Researcher: One tyrosine catches my eye on this target, the head decoration protein from a Neisseriales bacterium. It sits in a strand right beside a second tyrosine, so the site offers a broad aromatic face with a ring that can also hydrogen-bond. Here are the two chains, numbered sequentially.
Target: MEVKMPNVFKDEYQNYDNLLTEATVKYTTGTETLQKGNKLKRGAVLGYISGTDKVTLVNKGATDTSKSVYCILATDIDATDKDMVVPVYYSGGFNTRNLTFGGNDTYKDHKLSARLVSIFFNSIPRG
Starting binder, 64 residues: SPRMRMKEPKLSKKERKELIKKLKKQAKKKGQPFAFYKDKKTGKPYLLIQVGKNTWELWELVPQ

A model of the two together, with the target as the first chain:
Amino acid sequence: MEVKMPNVFKDEYQNYDNLLTEATVKYTTGTETLQKGNKLKRGAVLGYISGTDKVTLVNKGATDTSKSVYCILATDIDATDKDMVVPVYYSGGFNTRNLTFGGNDTYKDHKLSARLVSIFFNSIPRG
Amino acid sequence: SPRMRMKEPKLSKKERKELIKKLKKQAKKKGQPFAFYKDKKTGKPYLLIQVGKNTWELWELVPQ
Repeated sequence: MEVKMPNVFKDEYQNYDNLLTEATVKYTTGTETLQKGNKLKRGAVLGYISGTDKVTLVNKGATDTSKSVYCILATDIDATDKDMVVPVYYSGGFNTRNLTFGGNDTYKDHKLSARLVSIFFNSIPRG
Repeated sequence: SPRMRMKEPKLSKKERKELIKKLKKQAKKKGQPFAFYKDKKTGKPYLLIQVGKNTWELWELVPQ
């Protein structure tokens, strides 16, 4: 939008108190144990199951810590019959169209918990 | 497990193809759609991930 206040300087808004710094959110990765019973695609959003050191598809209705986002599955995995060691992303920006969640959950249900662990949901308008 | 940053490997096209071929064999042998590999000569760790049916991505892993 064209500036309506011609005496307002760009420097005045950008660096007034130096609160803002340039930062880049890096993708970080590692491995986790995907709990038996999960058949999931790349982009499945995973929660951590406290006490088991395993991850499972996140679900806001869960009664344990897996109700909150921990990581994102990096590859398609069929762990139906056994626990499986899988590659995951711990941080970065992710397109909401490529994310999947448990039950009837949407990215809006998990946006806060994801942000708290450096996972940022990016909604790309209209495709 | 330790958390690592991913960056694009500094490999020639030939070196990248050869490493991907090697790591696909490793992944298939273990029945896994991914493979971790540490190059014995350079000490550099790599991760190969299957991101589609016939599509694999190769990353170099660096400490966070």

Modeller: That tyrosine is Y90, next to Y89. Around the pair lie a threonine-rich strand (T28 to T31), a greasy patch at V85 to P87, and a charged helix at K10 to E12. Everything we say about structure or binding here is computed; none of it has been measured. The starting binder has no pose reliable enough to read contacts from.

Researcher: Take the first mutant, E8I+Q50R. Position 8 is in a loop of the binder and 50 is in its third strand. What happens?

Modeller: Computed binding goes up, and this mutant becomes the running best. I8 now rests against the target's P6 and N7, and the backbone of R50 hydrogen-bonds to T75. The old contacts are unknown. Isoleucine probably suits P6 better than a charged glutamate, but the two mutations arrive together, so neither earns the credit alone.

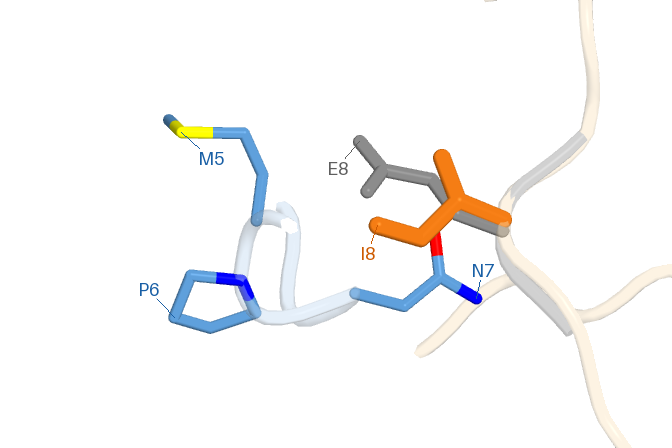
Close-up of E8I, with the old side chain in gray, the new one in orange and target residues M5, P6 and N7 in blue. The close-ups each come from a single predicted structure, whose polar contacts are dashed; the discussion ignores those that don't recur across predictions.

Researcher: Next is I8K+F34Q. I8 touches P6 and N7, while F34, in the binder's second strand, lies against the target's P87. How does the mutant fare?

Modeller: Computed binding goes down sharply, so the running best stays. The model gives no dependable placement for K8 or Q34, which leaves their new contacts unknown. Both mutations put a polar side chain where a greasy one met a proline, and that is a likely reason for the drop.

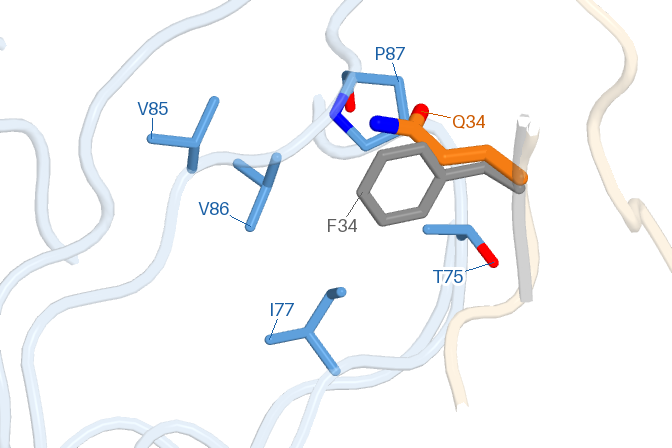
Close-up of F34Q, with target residues T75, I77, V85, V86 and P87.

Researcher: And R3M+W59T? R3 is in the loop near the binder's start and lies along Y90. W59, in the fourth strand, covers the target's N7.

Modeller: This one is expected to reduce affinity by a wide margin, and it is not carried forward. Again the new pose can't be trusted. Threonine is far smaller than tryptophan, and methionine lacks arginine's charge, so both old contacts are probably weakened. Which loss matters more can't be told.

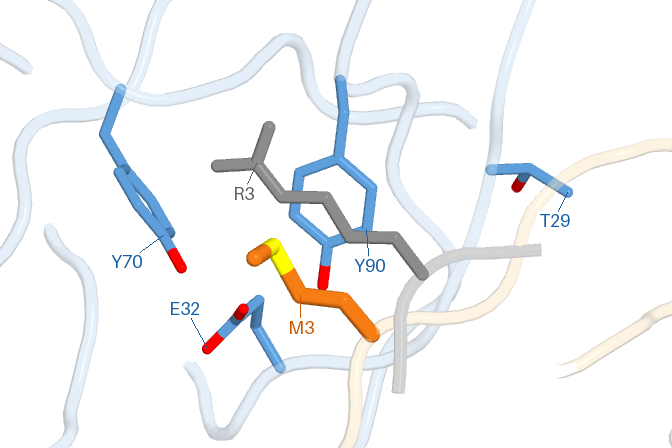
Close-up of R3M, with target residues T29, E32, Y70 and Y90.

Researcher: F34Q+W59I keeps a greasy residue at 59 but shortens it, and puts glutamine at 34. Does the mutant hold up?

Modeller: No, computed binding drops a long way and the running best is unchanged. F34 had P87 and W59 had N7; neither replacement has a reliable position. Since isoleucine is still greasy, losing tryptophan's size and aromatic ring may be what hurts at 59, though F34Q could account for much of the fall.

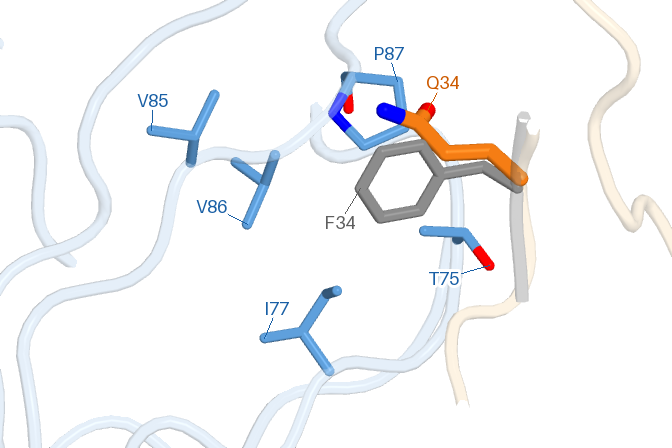
Close-up of F34Q, here from the mutant F34Q+W59I, with target residues T75, I77, V85, V86 and P87.

Researcher: Now two conservative changes in the third strand, L47I+V51I. L47 only grazes the target's T29, and V51 touches Y16 and R42.

Modeller: Computed binding goes down, plainly but not drastically, and the mutant is set aside. I47 reaches P87, and I51 trades Y16 for V8 while keeping R42. Meanwhile the pose shifts: S1 loses its hydrogen bonds to T31, and R3 leaves Y90 for the target's E32 and D53. Perhaps the new contacts don't repay those losses.

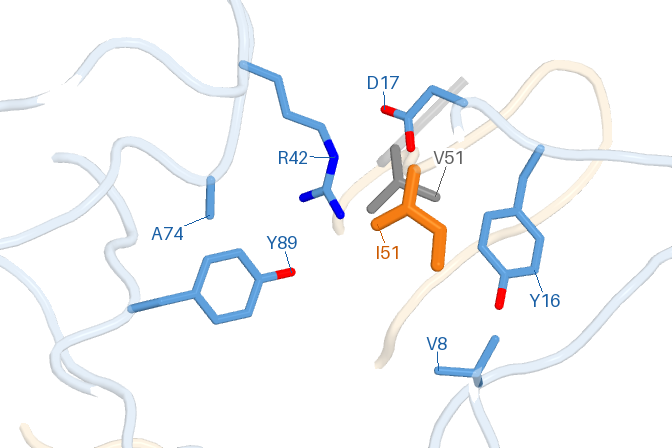
Close-up of V51I, with target residues V8, Y16, D17, R42, A74 and Y89.

Researcher: T55F+E57L is in the fourth strand. T55 lies against K10 and Y16. E57 hydrogen-bonds to Y16 and Y89 and forms a salt bridge with the target's R42.

Modeller: It is expected to reduce affinity, so the running best stands. No trustworthy contacts can be read for F55 or L57. Leucine can't form a salt bridge with R42, which is a plausible cost, but the effect of T55F isn't separated from it.

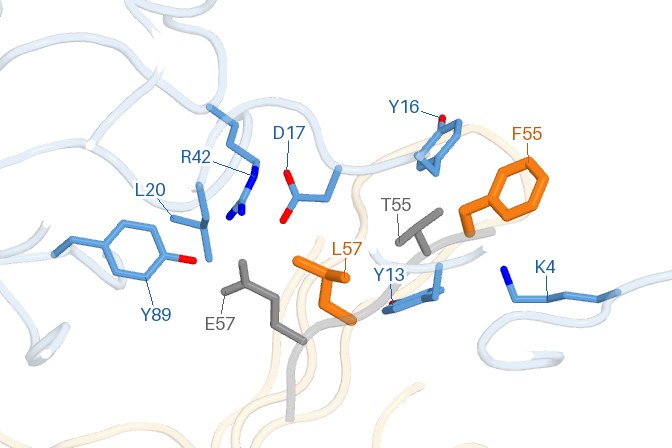
Close-up of T55F and E57L, with target residues K4, Y13, Y16, D17, L20, R42 and Y89.

Researcher: What about two loop positions, P33V+N54D? P33 sits on T75 and I77, and the backbone of N54 pairs with the backbone of the target's D11.

Modeller: Computed binding falls steeply, and the mutant is dropped. The new contacts are unclear. One likely problem is D54, which brings a negative charge close to D11, also negative. P33V may contribute too.

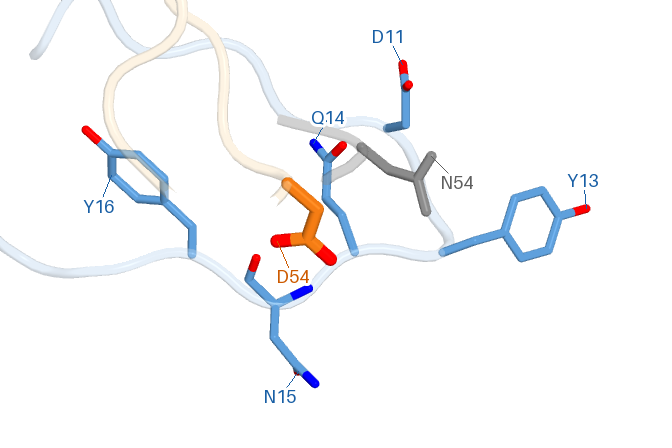
Close-up of N54D, with target residues D11, Y13, Q14, N15 and Y16.

Researcher: R3L+E57M removes a positive charge at one position and a negative one at the other. Where does that leave the binder?

Modeller: Much worse off in the predictions, and the running best doesn't change. R3 had been against Y90, and E57 had been bonded to Y16, Y89 and R42. The replacements have no reliable pose. Neither leucine nor methionine carries a charge, so the link to R42 is presumably gone.

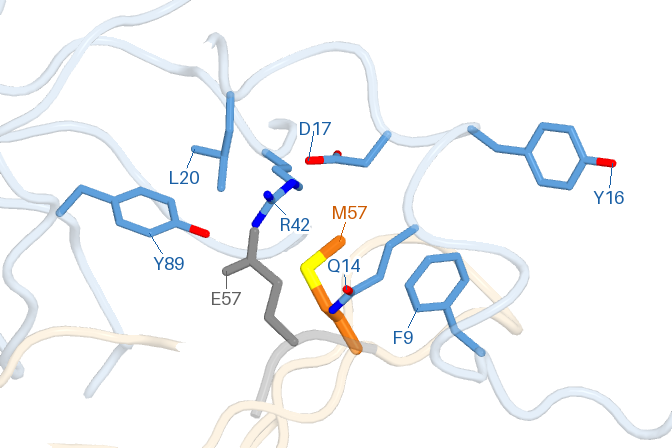
Close-up of E57M, with target residues F9, Q14, Y16, D17, L20, R42 and Y89.

Researcher: Then K24R+V51D. K24, on the binder's helix, just brushes D11, and V51 rests on Y16 and R42.

Modeller: A large drop in computed binding, so this isn't kept. Neither new residue is placed with confidence. K24R preserves the positive charge, while V51D swaps a greasy side chain for a charged one. Aspartate might have attracted R42, but it probably can't replace valine's greasy contact with Y16.

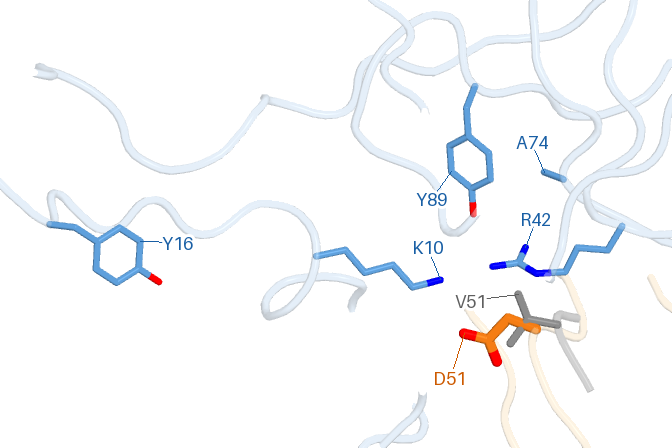
Close-up of V51D, with target residues K10, Y16, R42, A74 and Y89.

Researcher: F36L+L61E next. F36, in the second strand, touches T31; L61, in the fourth, just meets T29.

Modeller: Computed binding stays about level, and the running best is retained. L36 keeps T31, whereas E61 has no lasting contact. The pose shifts: S1 loses T31 and R3 loses Y90, but L47 gains G30, I49 gains T29 and W59 gains Y27. Those gains and losses may roughly cancel.

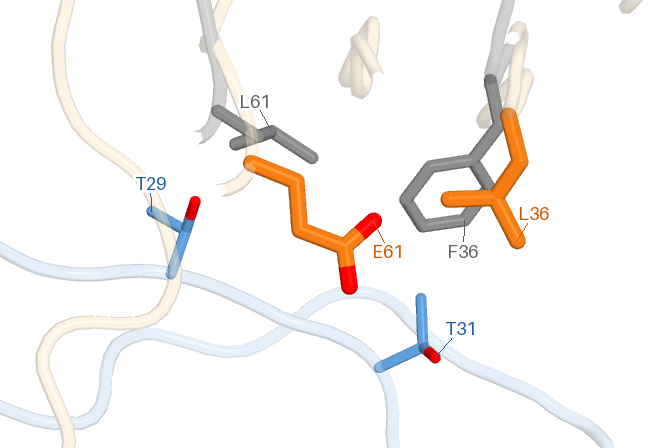
Close-up of F36L and L61E, with target residues T29 and T31.

Researcher: L47M+E57D puts a flexible greasy side chain at 47 and a shorter acid at 57. What does the model say?

Modeller: Computed binding goes up by a large margin, and this is the new running best. M47 moves from the edge of T29 onto P87. D57 gives up E57's bonds to Y16, Y89 and R42 and only skims P6 and V8. R50 gains hydrogen bonds to T75 and the backbone of D76, while I49 loses A74. The gains at 47 and 50 may help, but the contacts don't fully explain so large a rise, and the two mutations aren't separated.

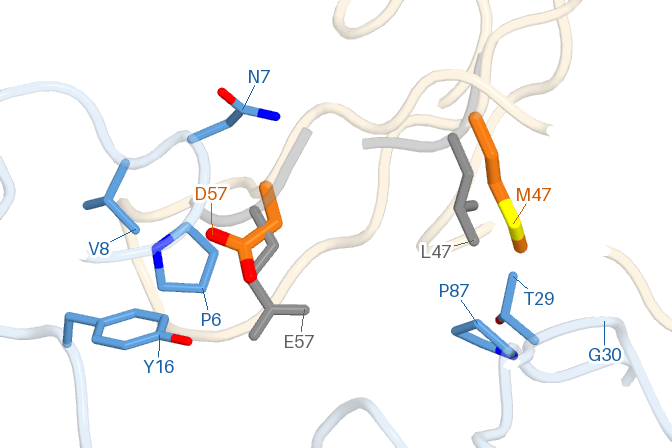
Close-up of L47M and E57D, with target residues P6, N7, V8, Y16, T29, G30 and P87.

Researcher: On that background, R5Y+T55Y adds two tyrosines. R5, in the first strand, lies against K26, another positive charge. T55 now has no lasting contact.

Modeller: The mutant is expected to enhance affinity, and it becomes the running best. Y5 covers K26 and T28, and Y55 covers K10 and Y16. The pose shifts too: R16 gains hydrogen bonds to Q14 and the backbone of D11, and F34 trades T31 and V85 for I77. Removing the like charge beside K26 probably helps, though T55Y may matter as much.

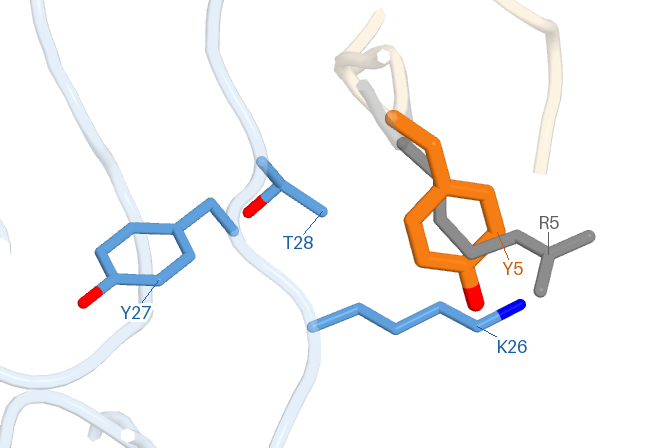
Close-up of R5Y, with target residues K26, Y27 and T28.

Researcher: M6Q+F34I goes to the centre of the site. M6 touches Y27, T29 and Y89 and pairs with Y27 through the backbone. F34 now covers T75, I77 and P87.

Modeller: Computed binding goes down heavily, so the mutant is left behind. Q6 keeps only Y27, without the backbone pairing, and I34 keeps only P87. R16 also loses its bonds to D11 and Q14. Isoleucine is smaller than phenylalanine, which could explain its narrower reach, but M6Q may be just as costly.

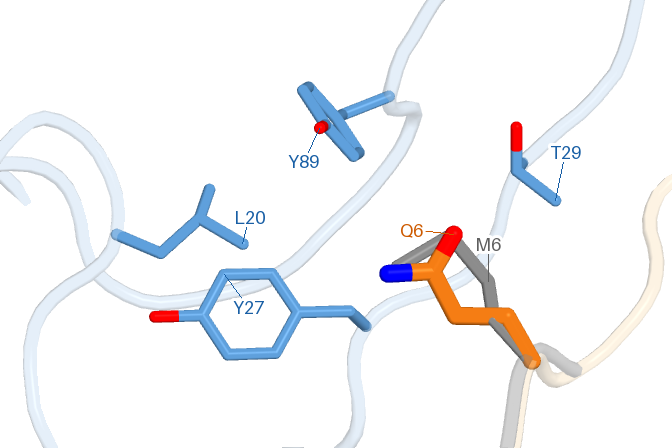
Close-up of M6Q, with target residues L20, Y27, T29 and Y89.

Researcher: What does L58S+Q64T do? The backbone of L58 hydrogen-bonds to the target's Q14, and Q64, near the binder's end, just reaches T28.

Modeller: It is expected to reduce affinity strongly, and the running best holds. The backbone at 58 now pairs with N7 instead of bonding to Q14, and T64 has no durable contact. M6 also loses Y27, and R16 loses D11 and Q14. The whole pose has shifted, so no single contact accounts for the result.

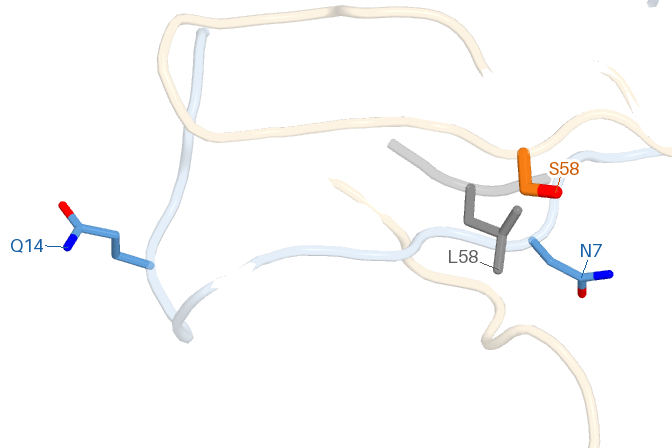
Close-up of L58S, with target residues N7 and Q14.

Researcher: With Y5V+D57N, position 57 loses its charge but little of its size. D57 now rests on Q14 and bonds to the backbone of N15.

Modeller: Computed binding is far lower, and nothing is carried over. N57 only skims Y16 and R42, V5 keeps K26 but not T28, and W59 loses L20. Valine is smaller than tyrosine, a likely reason for the lost T28 contact. How the damage divides between the mutations is unknown.

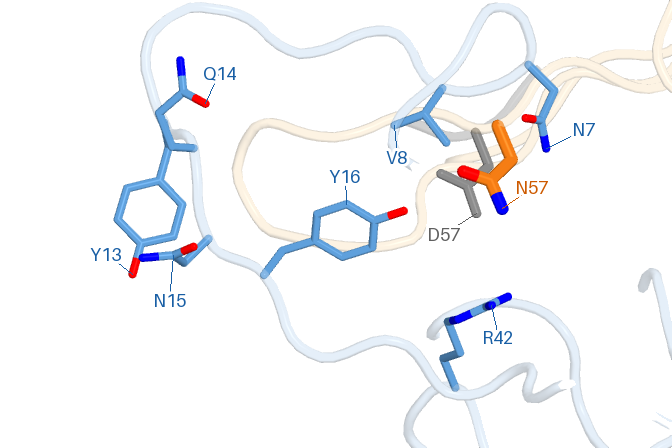
Close-up of D57N, with target residues N7, V8, Y13, Q14, N15, Y16 and R42.

Researcher: M47F+Y55I adds a ring at 47 and removes one at 55. M47 has T29 at present, and Y55 has K10 and Y16.

Modeller: Computed binding falls far below the running best, which remains in place. F47 touches T31 and P87, and I55 touches N15 and Y16 but not K10. The binder adopts a different pose, so comparing contacts one by one says little. Isoleucine does lack the ring that tyrosine set against Y16.

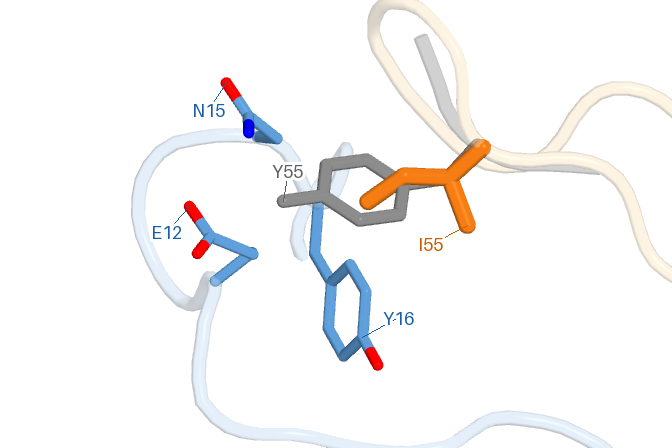
Close-up of Y55I, with target residues E12, N15 and Y16.

Researcher: Y5S+D57S makes both positions small and polar. Does that cost anything?

Modeller: Yes, computed binding goes down, though less drastically than with Y5V+D57N. S5 only grazes K26, Y27 and T28, and S57 bonds to the backbone of N7 instead of N15. R16 loses D11 and Q14 but touches F9. Serine is probably too small to cover what Y5 covered. The running best stays.

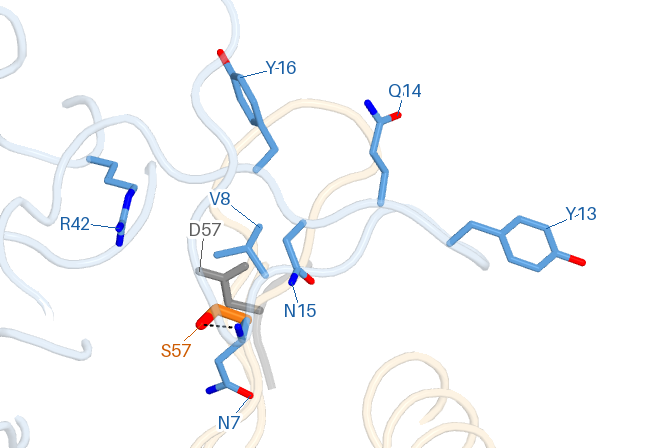
Close-up of D57S, with target residues N7, V8, Y13, Q14, N15, Y16 and R42.

Researcher: Last, Y5H+I20F. Histidine keeps a ring at 5, and I20, on the helix, leans on D11.

Modeller: The mutant is expected to reduce affinity greatly, so it is rejected. H5 still meets K26 and T28, but F20 has no lasting contact, R16 loses D11 and Q14, and D57 loses Q14. The contacts point toward the helix side rather than position 5, without proving it.

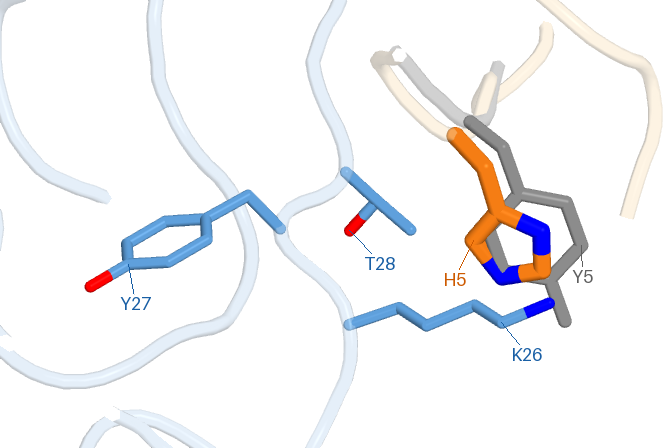
Close-up of Y5H, with target residues K26, Y27 and T28.

Researcher: So which design finishes on top?

Modeller: The R5Y+T55Y mutant, which also carries E8I, Q50R, L47M and E57D. Its computed binding is far above the starting binder's.
Final binder: SPRMYMKIPKLSKKERKELIKKLKKQAKKKGQPFAFYKDKKTGKPYMLIRVGKNYWDLWELVPQ

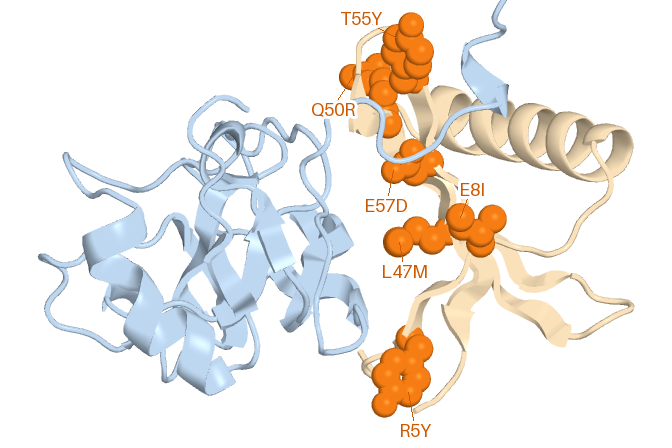
The whole final complex, with the target in pale blue, the binder in pale orange and the side chains that differ from the start as orange spheres.

Researcher: What does this target want from a binder, then?

Modeller: The predictions favor a greasy, partly aromatic core framed by well-placed polar contacts. In the binder, F34 covers T75, I77 and P87, and M6 covers Y27, T29 and Y89. Glutamine at either position, or isoleucine at 34, appears only in mutants that fall far. W59 seems to need its bulk, since threonine and isoleucine both accompany large drops.

Researcher: And the finer positions?

Modeller: Tyrosine is favored at 5, over K26 and T28; valine, serine and histidine all come with losses. It is also favored at 55, by K10 and Y16. Methionine does best at 47, ahead of isoleucine and phenylalanine, and valine at 51, ahead of isoleucine and aspartate. At 57 an acid looks best: leucine, methionine, asparagine and serine all appear in weaker mutants. R3 by Y70 and Y90, and R16 by D11 and Q14, supply the polar contacts.

Researcher: What should a designer avoid?

Modeller: Polar swaps in the greasy core, small residues in place of the large aromatics, and a negative charge beside D11. Every mutant here carries two mutations, so each of these lessons is a lead to test one mutation at a time.